The starting design was a nanobody (VHH) modelled against a largely helical patch of a bacterial cysteine methyltransferase.

Target sequence: MSFFKEVYRVVKKIPKGKVLSYGQVAAMLGNPRAARQVGWALNGLQKSEKGMTETPWWRVVNKVGYLSIRGDDPTVKFLQRELLEKEGIKVSEEMVVDMDVYGWRQ

Starting nanobody: QVQLQESGGGLVQAGGSLRLSCAASGSSFSKIIFGWYRQAPGKQRELVAVISGDRTESADSVKGRFTISRDNAKNTVYLQMDSLRPEDTAVYYCNAIIPTPRITEYWGQGTQVTVSS

Predicted complex (target, then binder):
Amino acid sequence: MSFFKEVYRVVKKIPKGKVLSYGQVAAMLGNPRAARQVGWALNGLQKSEKGMTETPWWRVVNKVGYLSIRGDDPTVKFLQRELLEKEGIKVSEEMVVDMDVYGWRQ
Amino acid sequence: QVQLQESGGGLVQAGGSLRLSCAASGSSFSKIIFGWYRQAPGKQRELVAVISGDRTESADSVKGRFTISRDNAKNTVYLQMDSLRPEDTAVYYCNAIIPTPRITEYWGQGTQVTVSS
């Protein structure tokens, strides 16, 4: 199974209302140094409506809780916030999620 | 389904102003992420401004000159364009993203803005 498919499999397990960091996803795959590659896999999902809906990419944030998906596209950042807030996750004005409150303890 | 209709484009002299409107019809307006994009001939389409709730972001090239806003009662998003320059000449497109229940994206047909010197 490709690394991207393994990323999607792990991300699909994140419960509604919880988040993981890119590094936590990478560690769950046995490759804790692959956080950047996890980001690449999730950015690929934005190419199709089906991919964007079926894999909960919005539940992945950086290690301090910042919404860092595609850092130069504020439309995607606003979309991620809307999806997290609909799940009851509070997002600060600085686009940060409280990892102590919403972090998934696998 | 959401349908987007832009209006307000036209010919304007450098230093002038235009206000673009994008009327959205169909579903509820309040949770839609609206954007304005533009495309000049031979160039890639680029983000101009985006609005989600009360929060906005604009491209660096238009900051201080263009303002995105919305009127939820009229289901309309606006782009106020001030201090227009010839390089702002492009087709301007309205974009809408509905986050739930499925992420869906809609585009308007575009409106031409031409800024003459």
């Amino acid at each position: 199974m490709s690394f991207f498919k393994e990323v999607y499999r792990v991300v699909k397990k994140i419960p509604k209302g919880k988040v993981l960091s890119y590094g936590q996803v990478a560690a769950m795959l046995g490759n804790p140094r692959a956080a950047r590659q996890v980001g690449w896999a999730l950015n690929g999902l934005q190419k199709s409506e089906k991919g964007m809906t079926e894999t909960p990419w919005w539940r992945v944030v950086n290690k301090v809780g910042y919404l860092s998906i595609r850092g130069d596209d504020p439309t995607v950042k606003f979309l991620q916030r809307e999806l997290l807030e609909k799940e009851g996750i509070k997002v600060s004005e600085e686009m940060v999620v409280d990892m102590d409150v919403y972090g998934w303890r696998q | 389904q959401v349908q987007l209709q832009e209006s307000g484009g036209g010919l304007v002299q450098a230093g002038g102003s235009l206000r673009l409107s994008c009327a959205a019809s169909g579903s509820s307006f309040s949770k839609i992420i609206f954007g304005w994009y533009r495309q000049a001939p031979g160039k890639q389409r680029e983000l101009v401004a985006v609005i989600s709730g009360d929060r906005t972001e604009s491209a660096d090239s238009v900051k201080g000159r263009f303002t995105i806003s919305r009127d939820n009662a009229k289901n309309t998003v606006y782009l106020q364009m001030d201090s227009l320059r010839p390089e702002d000449t492009a087709v301007y497109y309205c974009n809408a993203i509905i986050p739930t229940p499925r992420i869906t994206e809609y585009w308007g047909q575009g409106t031409q803005v031409t800024v003459s010197s």

The binder's I33, V50, S52, R55 and E57 gathered around target F78, with S52 also hydrogen bonding to target R81 and E82. From the framework, Y37 hydrogen bonded to target T75 and L47 rested against target P74. In CDR3, I97, P99 and I103 covered target L79, and the loop extended to target E49, M52 and T53.

Residues are numbered sequentially along each chain, without an antibody numbering scheme. All structures and all gains or losses in binding were computed, and none was checked by experiment.

## Design 1

S52K, E57D and E105R together were predicted to be beneficial. K52 stayed against target F78 and replaced serine's hydrogen bonds with a salt bridge to target E82. The shorter D57 still met target P74 and F78, while R105 gained a backbone hydrogen bond to target E49. Added positive charge plausibly suited this acidic surface, although no substitution was tested alone. This became the working design.

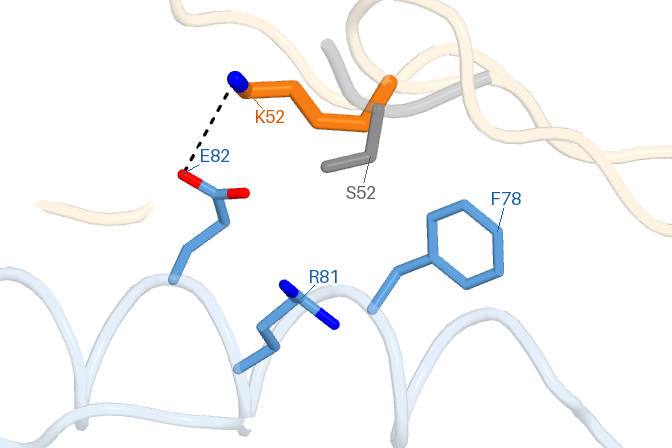
S52K beside target F78, R81 and E82, with the old side chain gray, the new one orange and target residues blue. These views use one predicted model apiece and draw its polar contacts as dashes; the text counts only contacts that most of the models share.

## Design 2

With V50T, predicted binding was much weaker. V50 had lain against target T75 and F78, and the variant could not be placed reliably. Threonine is nearly the shape of valine but swaps a methyl for a hydroxyl, which suggests that a polar group was costly beside the aromatic ring.

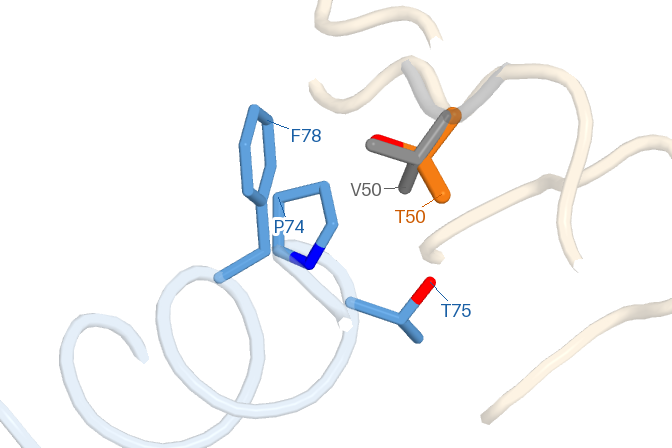
V50T, laid onto the earlier pose, with target P74, T75 and F78.

## Design 3

The pair I33M and R105Y scored far below the working design. I33 had touched target F78, L79 and E82, and R105 had made a backbone hydrogen bond to target E49. No dependable complex emerged. Flexible methionine may have fitted less snugly than branched isoleucine, but the lost positive charge could also have mattered.

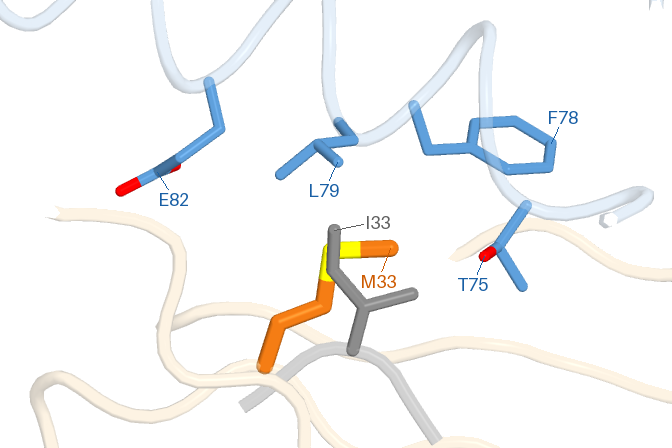
I33M among target T75, F78, L79 and E82.

## Design 4

On its own, I33L was predicted to be strongly deleterious. The binder's placement became uncertain, even though leucine matches isoleucine in size and is similarly hydrophobic. Only the branch point moves, so the space beside target F78 and L79 probably selected for a particular shape.

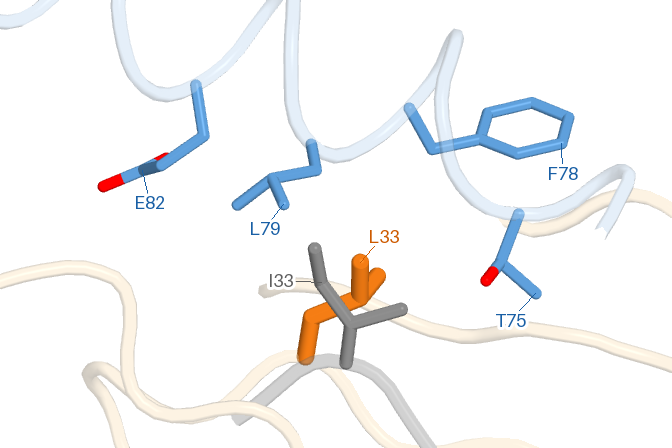
I33L with target T75, F78, L79 and E82.

## Design 5

Combining D57G, R102M and I103V made predicted binding far weaker. D57 had met target P74 and F78, R102 had leaned on target T53, and I103 had reached target M52 and L79. Each replacement was smaller, but without a trustworthy model of the complex the loss could not be traced to any one site.

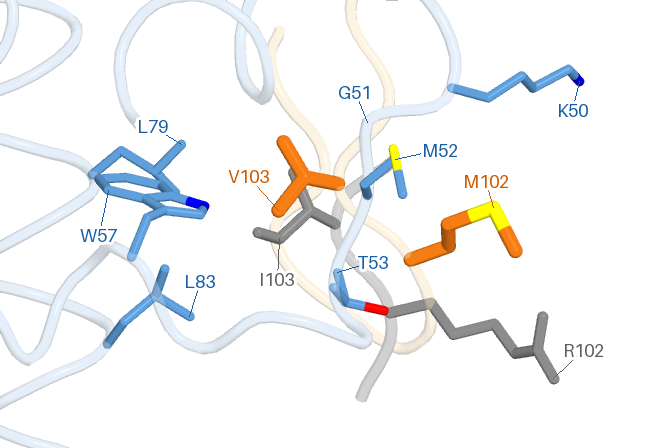
I103V and R102M near target M52, T53, W57 and L79.

## Design 6

R55L with I103V also scored far below the working design. R55 had lain along target F78 and R81, and leucine removed the close approach of like charges. Any such relief was evidently insufficient, and no clear binding mode remained. Valine also shortened the side chain facing target M52 and L79, leaving the cause unresolved.

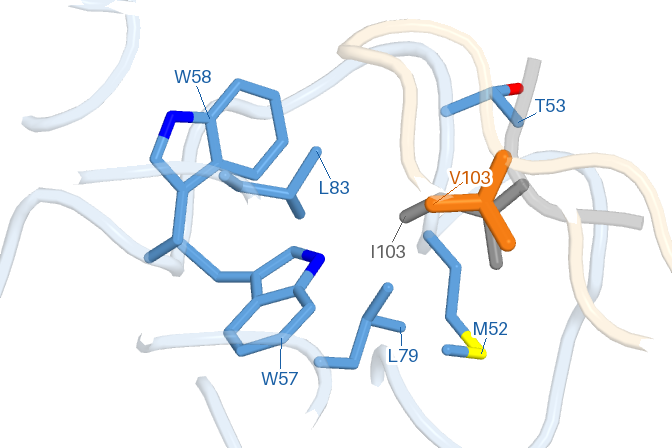
I103V near target M52, T53, L79 and L83.

## Design 7

Predicted binding fell sharply with R55L, P99G and R102Y. The original residues had contacted target F78 and R81, L79 and E82, and T53, respectively, and the variant found no convincing position. Glycine in place of proline may have loosened CDR3, while losing both arginines may have reduced attraction to the target's glutamates.

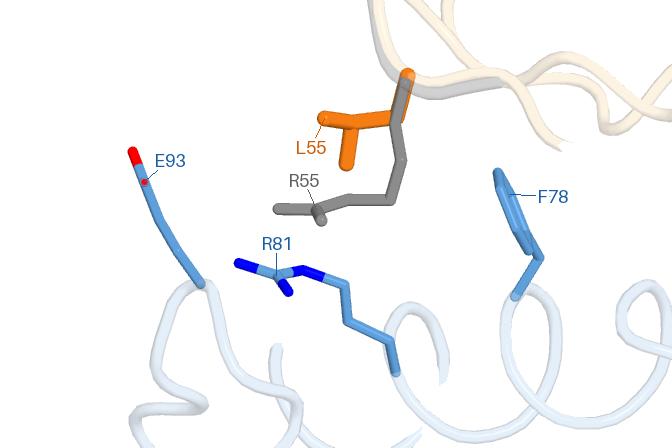
R55L, laid onto the earlier pose, with target F78, R81 and E93.

## Design 8

The single substitution I103G scored above the working design and was carried forward. I103 had contacted target M52 and L79 and made a backbone hydrogen bond to target T53, whereas glycine only grazed L79. Binder P99, R102 and R105 also lost their respective contacts with target L79, T53 and E49.

In exchange, Y37 settled against target T75, R55 formed a salt bridge with target E85, and P99 gained a backbone hydrogen bond to target K86. Glycine's small size and backbone freedom probably let the binder reseat, showing how removing a side chain can reshape contacts well beyond its own position.

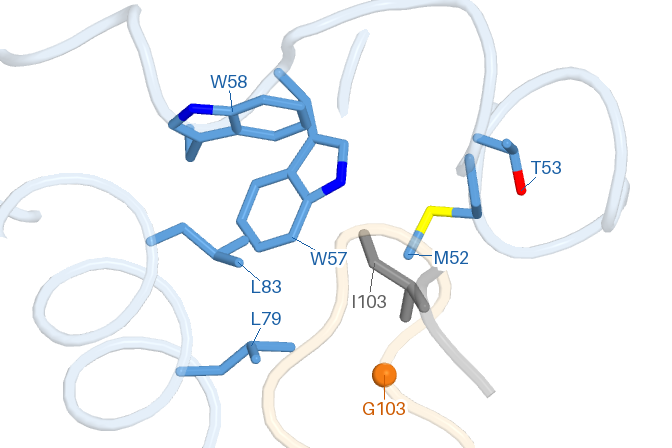
I103G with target M52, T53, W57 and L79.

## Design 9

V50S and G103S were predicted to be highly deleterious as a pair. V50 had fitted against target P74, T75 and F78, while G103 had made little contact. The variant's geometry was unreliable, but the outcome echoed V50T and was consistent with a need for a nonpolar residue at 50. Serine at 103 may have contributed too.

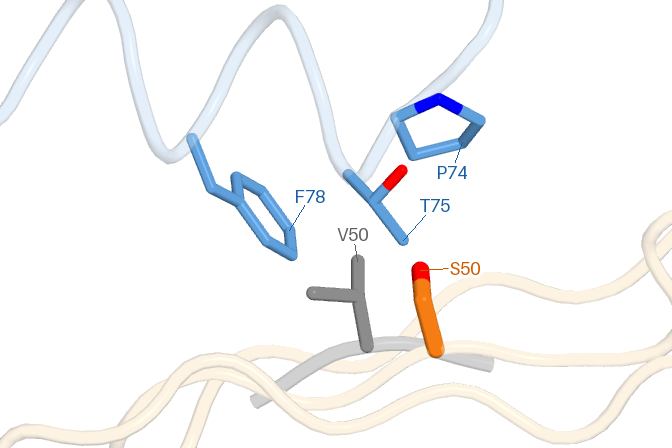
V50S facing target P74, T75 and F78.

## Design 10

I97L plus P101G gave much weaker predicted binding. I97 had rested on target T75, but leucine only brushed T75 and L79. G101 retained the backbone hydrogen bond to target W57 while losing proline's contact with target W58. Binder Y37, V50 and R55 also shed contacts, suggesting that changes in CDR3 loosened the wider interface.

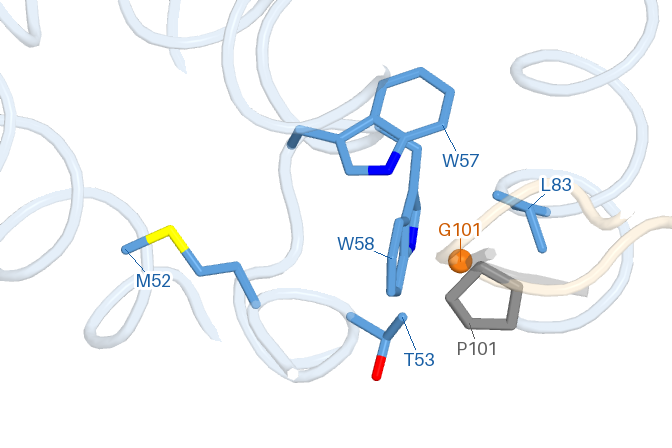
P101G beside target W57, W58 and L83.

## Design 11

P101H alone scored far below the working design. Proline had lain against target W58 with a backbone hydrogen bond to target W57, and histidine yielded no credible arrangement. The compact proline ring, which restricts backbone rotation, may have both shaped the loop and fitted the tryptophan surface.

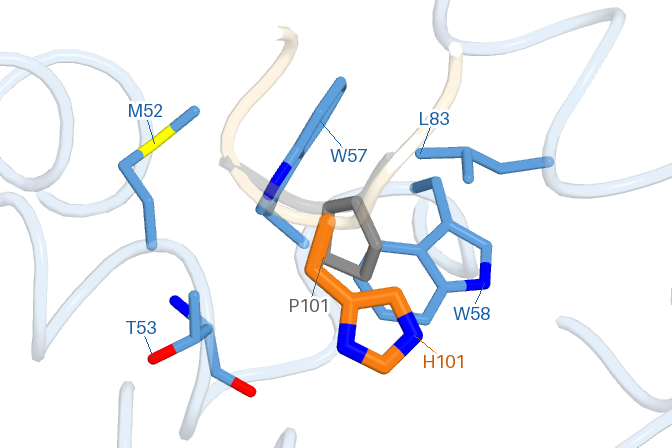
P101H near target M52, W57 and W58.

## Design 12

After K52S and G103L, predicted binding was far weaker. S52 still touched target F78, but a hydrogen bond replaced the salt bridge to target E82. L103 reached target M52 and L79, and R105 gained a salt bridge to target D73. These additions apparently could not make up for losing the lysine, the glycine or both.

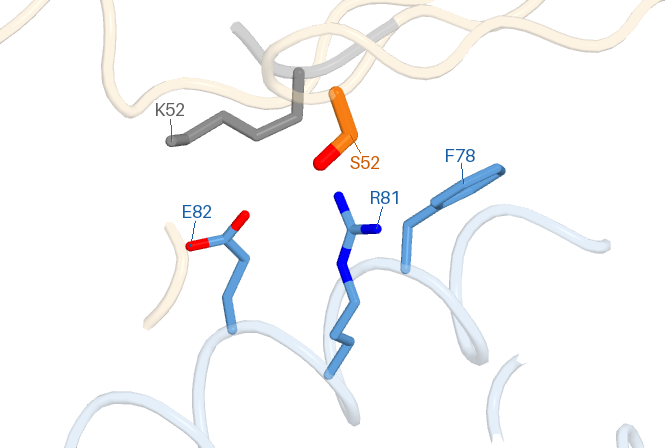
K52S beside target F78, R81 and E82.

## Design 13

The substitutions R102Y and G103Y were predicted to be strongly deleterious. Y102 contacted target E49 and M52 but lacked arginine's salt bridge to E49. Y103 lay against target M52 and L79, and R105 again paired with target D73. As in the previous design, bulk at 103 accompanied a poorer result despite added contacts, perhaps because it prevented the loop conformation that glycine allowed.

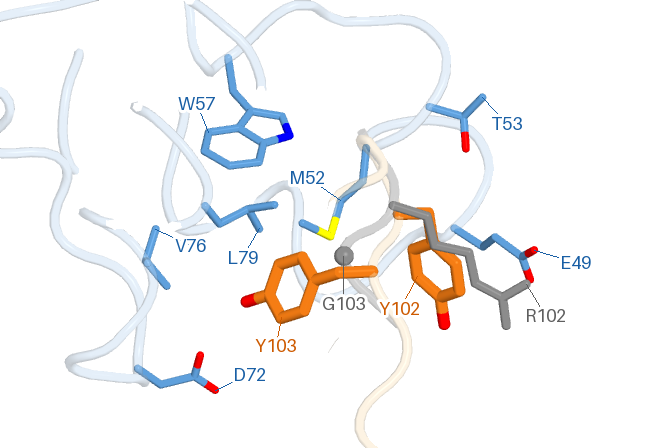
R102Y and G103Y with target E49, M52, T53 and L79.

## Design 14

A design carrying R55Y, P99Y and P101E scored far below the working design. It docked differently. Position 55 left target F78 and its salt bridges with target E82 and E85 for target M52, L79 and L83. Position 99 moved from target E82 and K86 to P74 and T75, and E101 had no lasting partner in place of the target tryptophans. With the whole binder displaced, individual effects could not be separated.

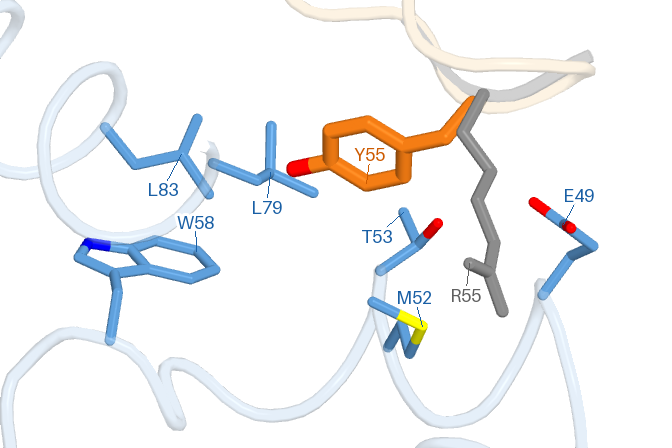
R55Y, with the earlier binder laid onto the new pose, near target M52, L79 and L83.

## Design 15

P99I together with R102L gave stronger predicted binding, and both entered the working design. I99 kept the contact with target E82 and the backbone hydrogen bond to target K86, and added contact with target L79. L102 gave up the salt bridge to target E49 but lay against both E49 and M52. Better hydrophobic coverage plausibly outweighed that loss and the lost contact between binder I33 and target E82, though neither substitution was isolated.

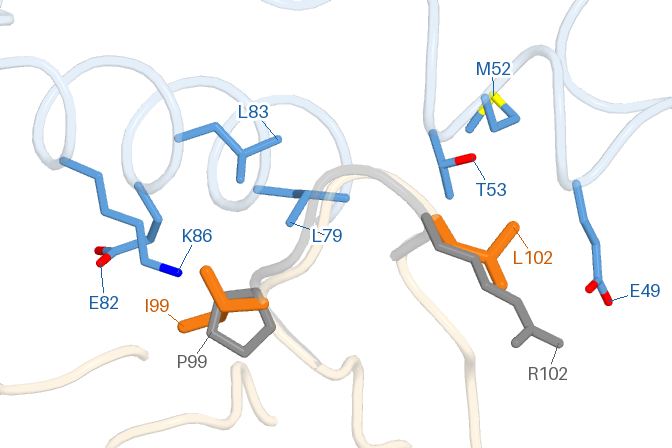
P99I and R102L with target E49, M52, L79, E82 and K86.

## Design 16

I32L, S58Y and I99V were predicted to be roughly neutral, and the working design was retained. Positions 32 and 58 made no consistent target contact before or after. V99 preserved isoleucine's interactions with target L79, E82 and K86, suggesting that a slightly smaller branched side chain could serve there.

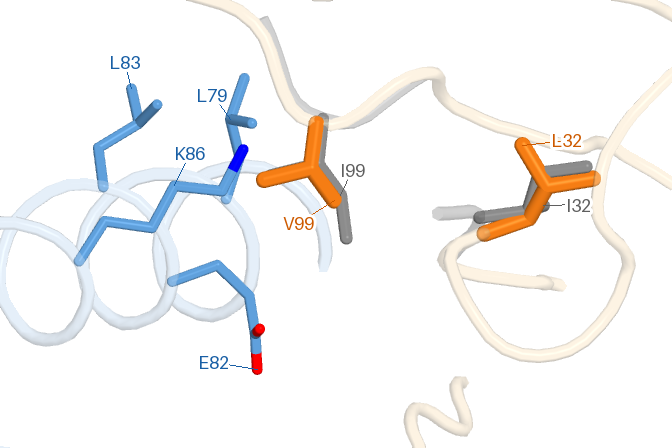
I99V and I32L, shown with target L79, E82, L83 and K86.

## Design 17

Predicted binding was much weaker for T56G, I97L and T100F. T56 had only skimmed target F78, and T100 target L79 and L83, while I97 had sat against target T75. The modelled complex was too uncertain to explain the loss. I97L had now appeared in two unfavorable combinations, which cast suspicion on it without establishing it as the cause.

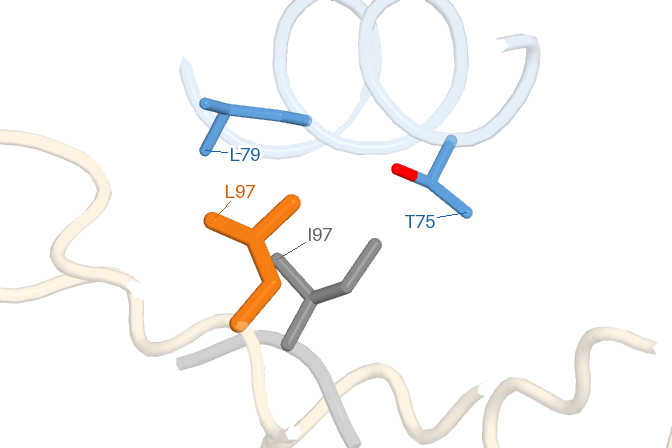
I97L beside target T75 and L79.

## Design 18

By itself, P101L was predicted to be highly deleterious. Leucine kept neither the hydrogen bond to target W57 nor the contact with target W58. Nearby, I99 lost its backbone hydrogen bond to target K86, and L102 shifted from target E49 to T53. This spreading disturbance supported the inference that proline organized the loop.

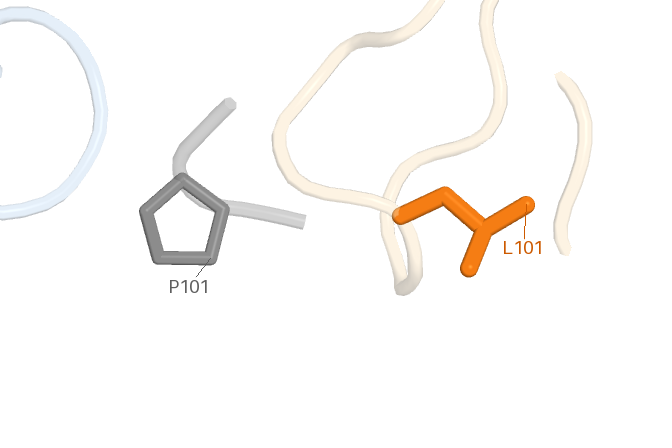
P101L, with the earlier binder laid onto the new pose.

## Design 19

I33T, T56R and D57N together scored far below the working design. T33 lost isoleucine's contacts with target F78 and L79 and scarcely reached target E82. R56 found no stable partner, while N57 remained against target F78. Binder Y37 lost its hydrogen bond to target T75, V50 its contact with that residue, and K52 its contact with target F78. A smaller, polar residue at 33 may have undermined this cluster, although the CDR2 changes could share responsibility.

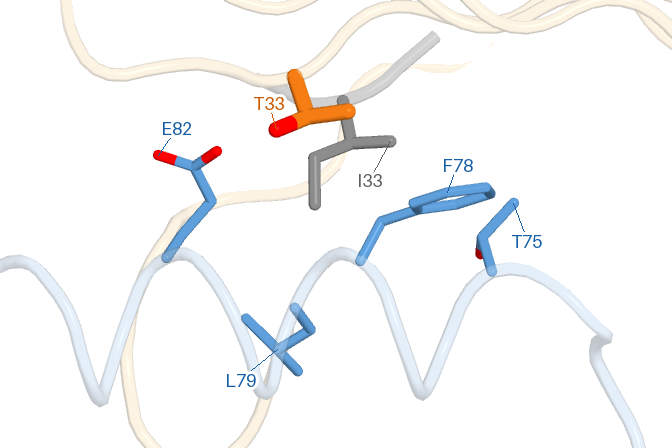
I33T among target T75, F78, L79 and E82.

## The final design and the target's preferences

Design 15 was the best overall, with predicted binding far stronger than that of the starting nanobody. It carried S52K, E57D, P99I, R102L, I103G and E105R, and its interface was modelled with confidence.

Final nanobody: QVQLQESGGGLVQAGGSLRLSCAASGSSFSKIIFGWYRQAPGKQRELVAVIKGDRTDSADSVKGRFTISRDNAKNTVYLQMDSLRPEDTAVYYCNAIIITPLGTRYWGQGTQVTVSS

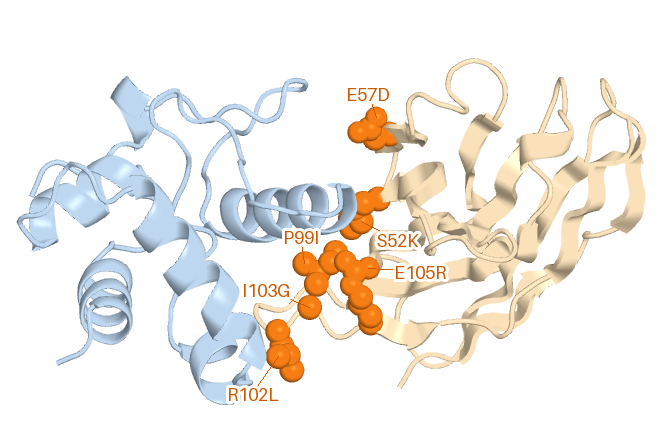
The final complex, with the target pale blue, the binder pale orange and side chains that differ from the start as orange spheres.

The predictions favored a closely fitted hydrophobic center over target T75, F78 and L79: isoleucine at binder position 33, valine at 50, isoleucine or valine at 99 and, less certainly, isoleucine at 97. Framework Y37 and L47 supported it at target P74 and T75, but were never varied. Around this center, the favored design placed positive charge toward target E82 and E85 through K52 and R55, with R105 hydrogen bonding to target T75.

In CDR3, the predictions favored proline at 101 against target W57 and W58, glycine at 103 and, in company with I99, leucine at 102 beside target E49 and M52. They argued against polar residues at 50, altered branching at 33 and replacing P101, and, mainly from combined substitutions, against restoring bulk at 103 or removing the charges at 52 and 55.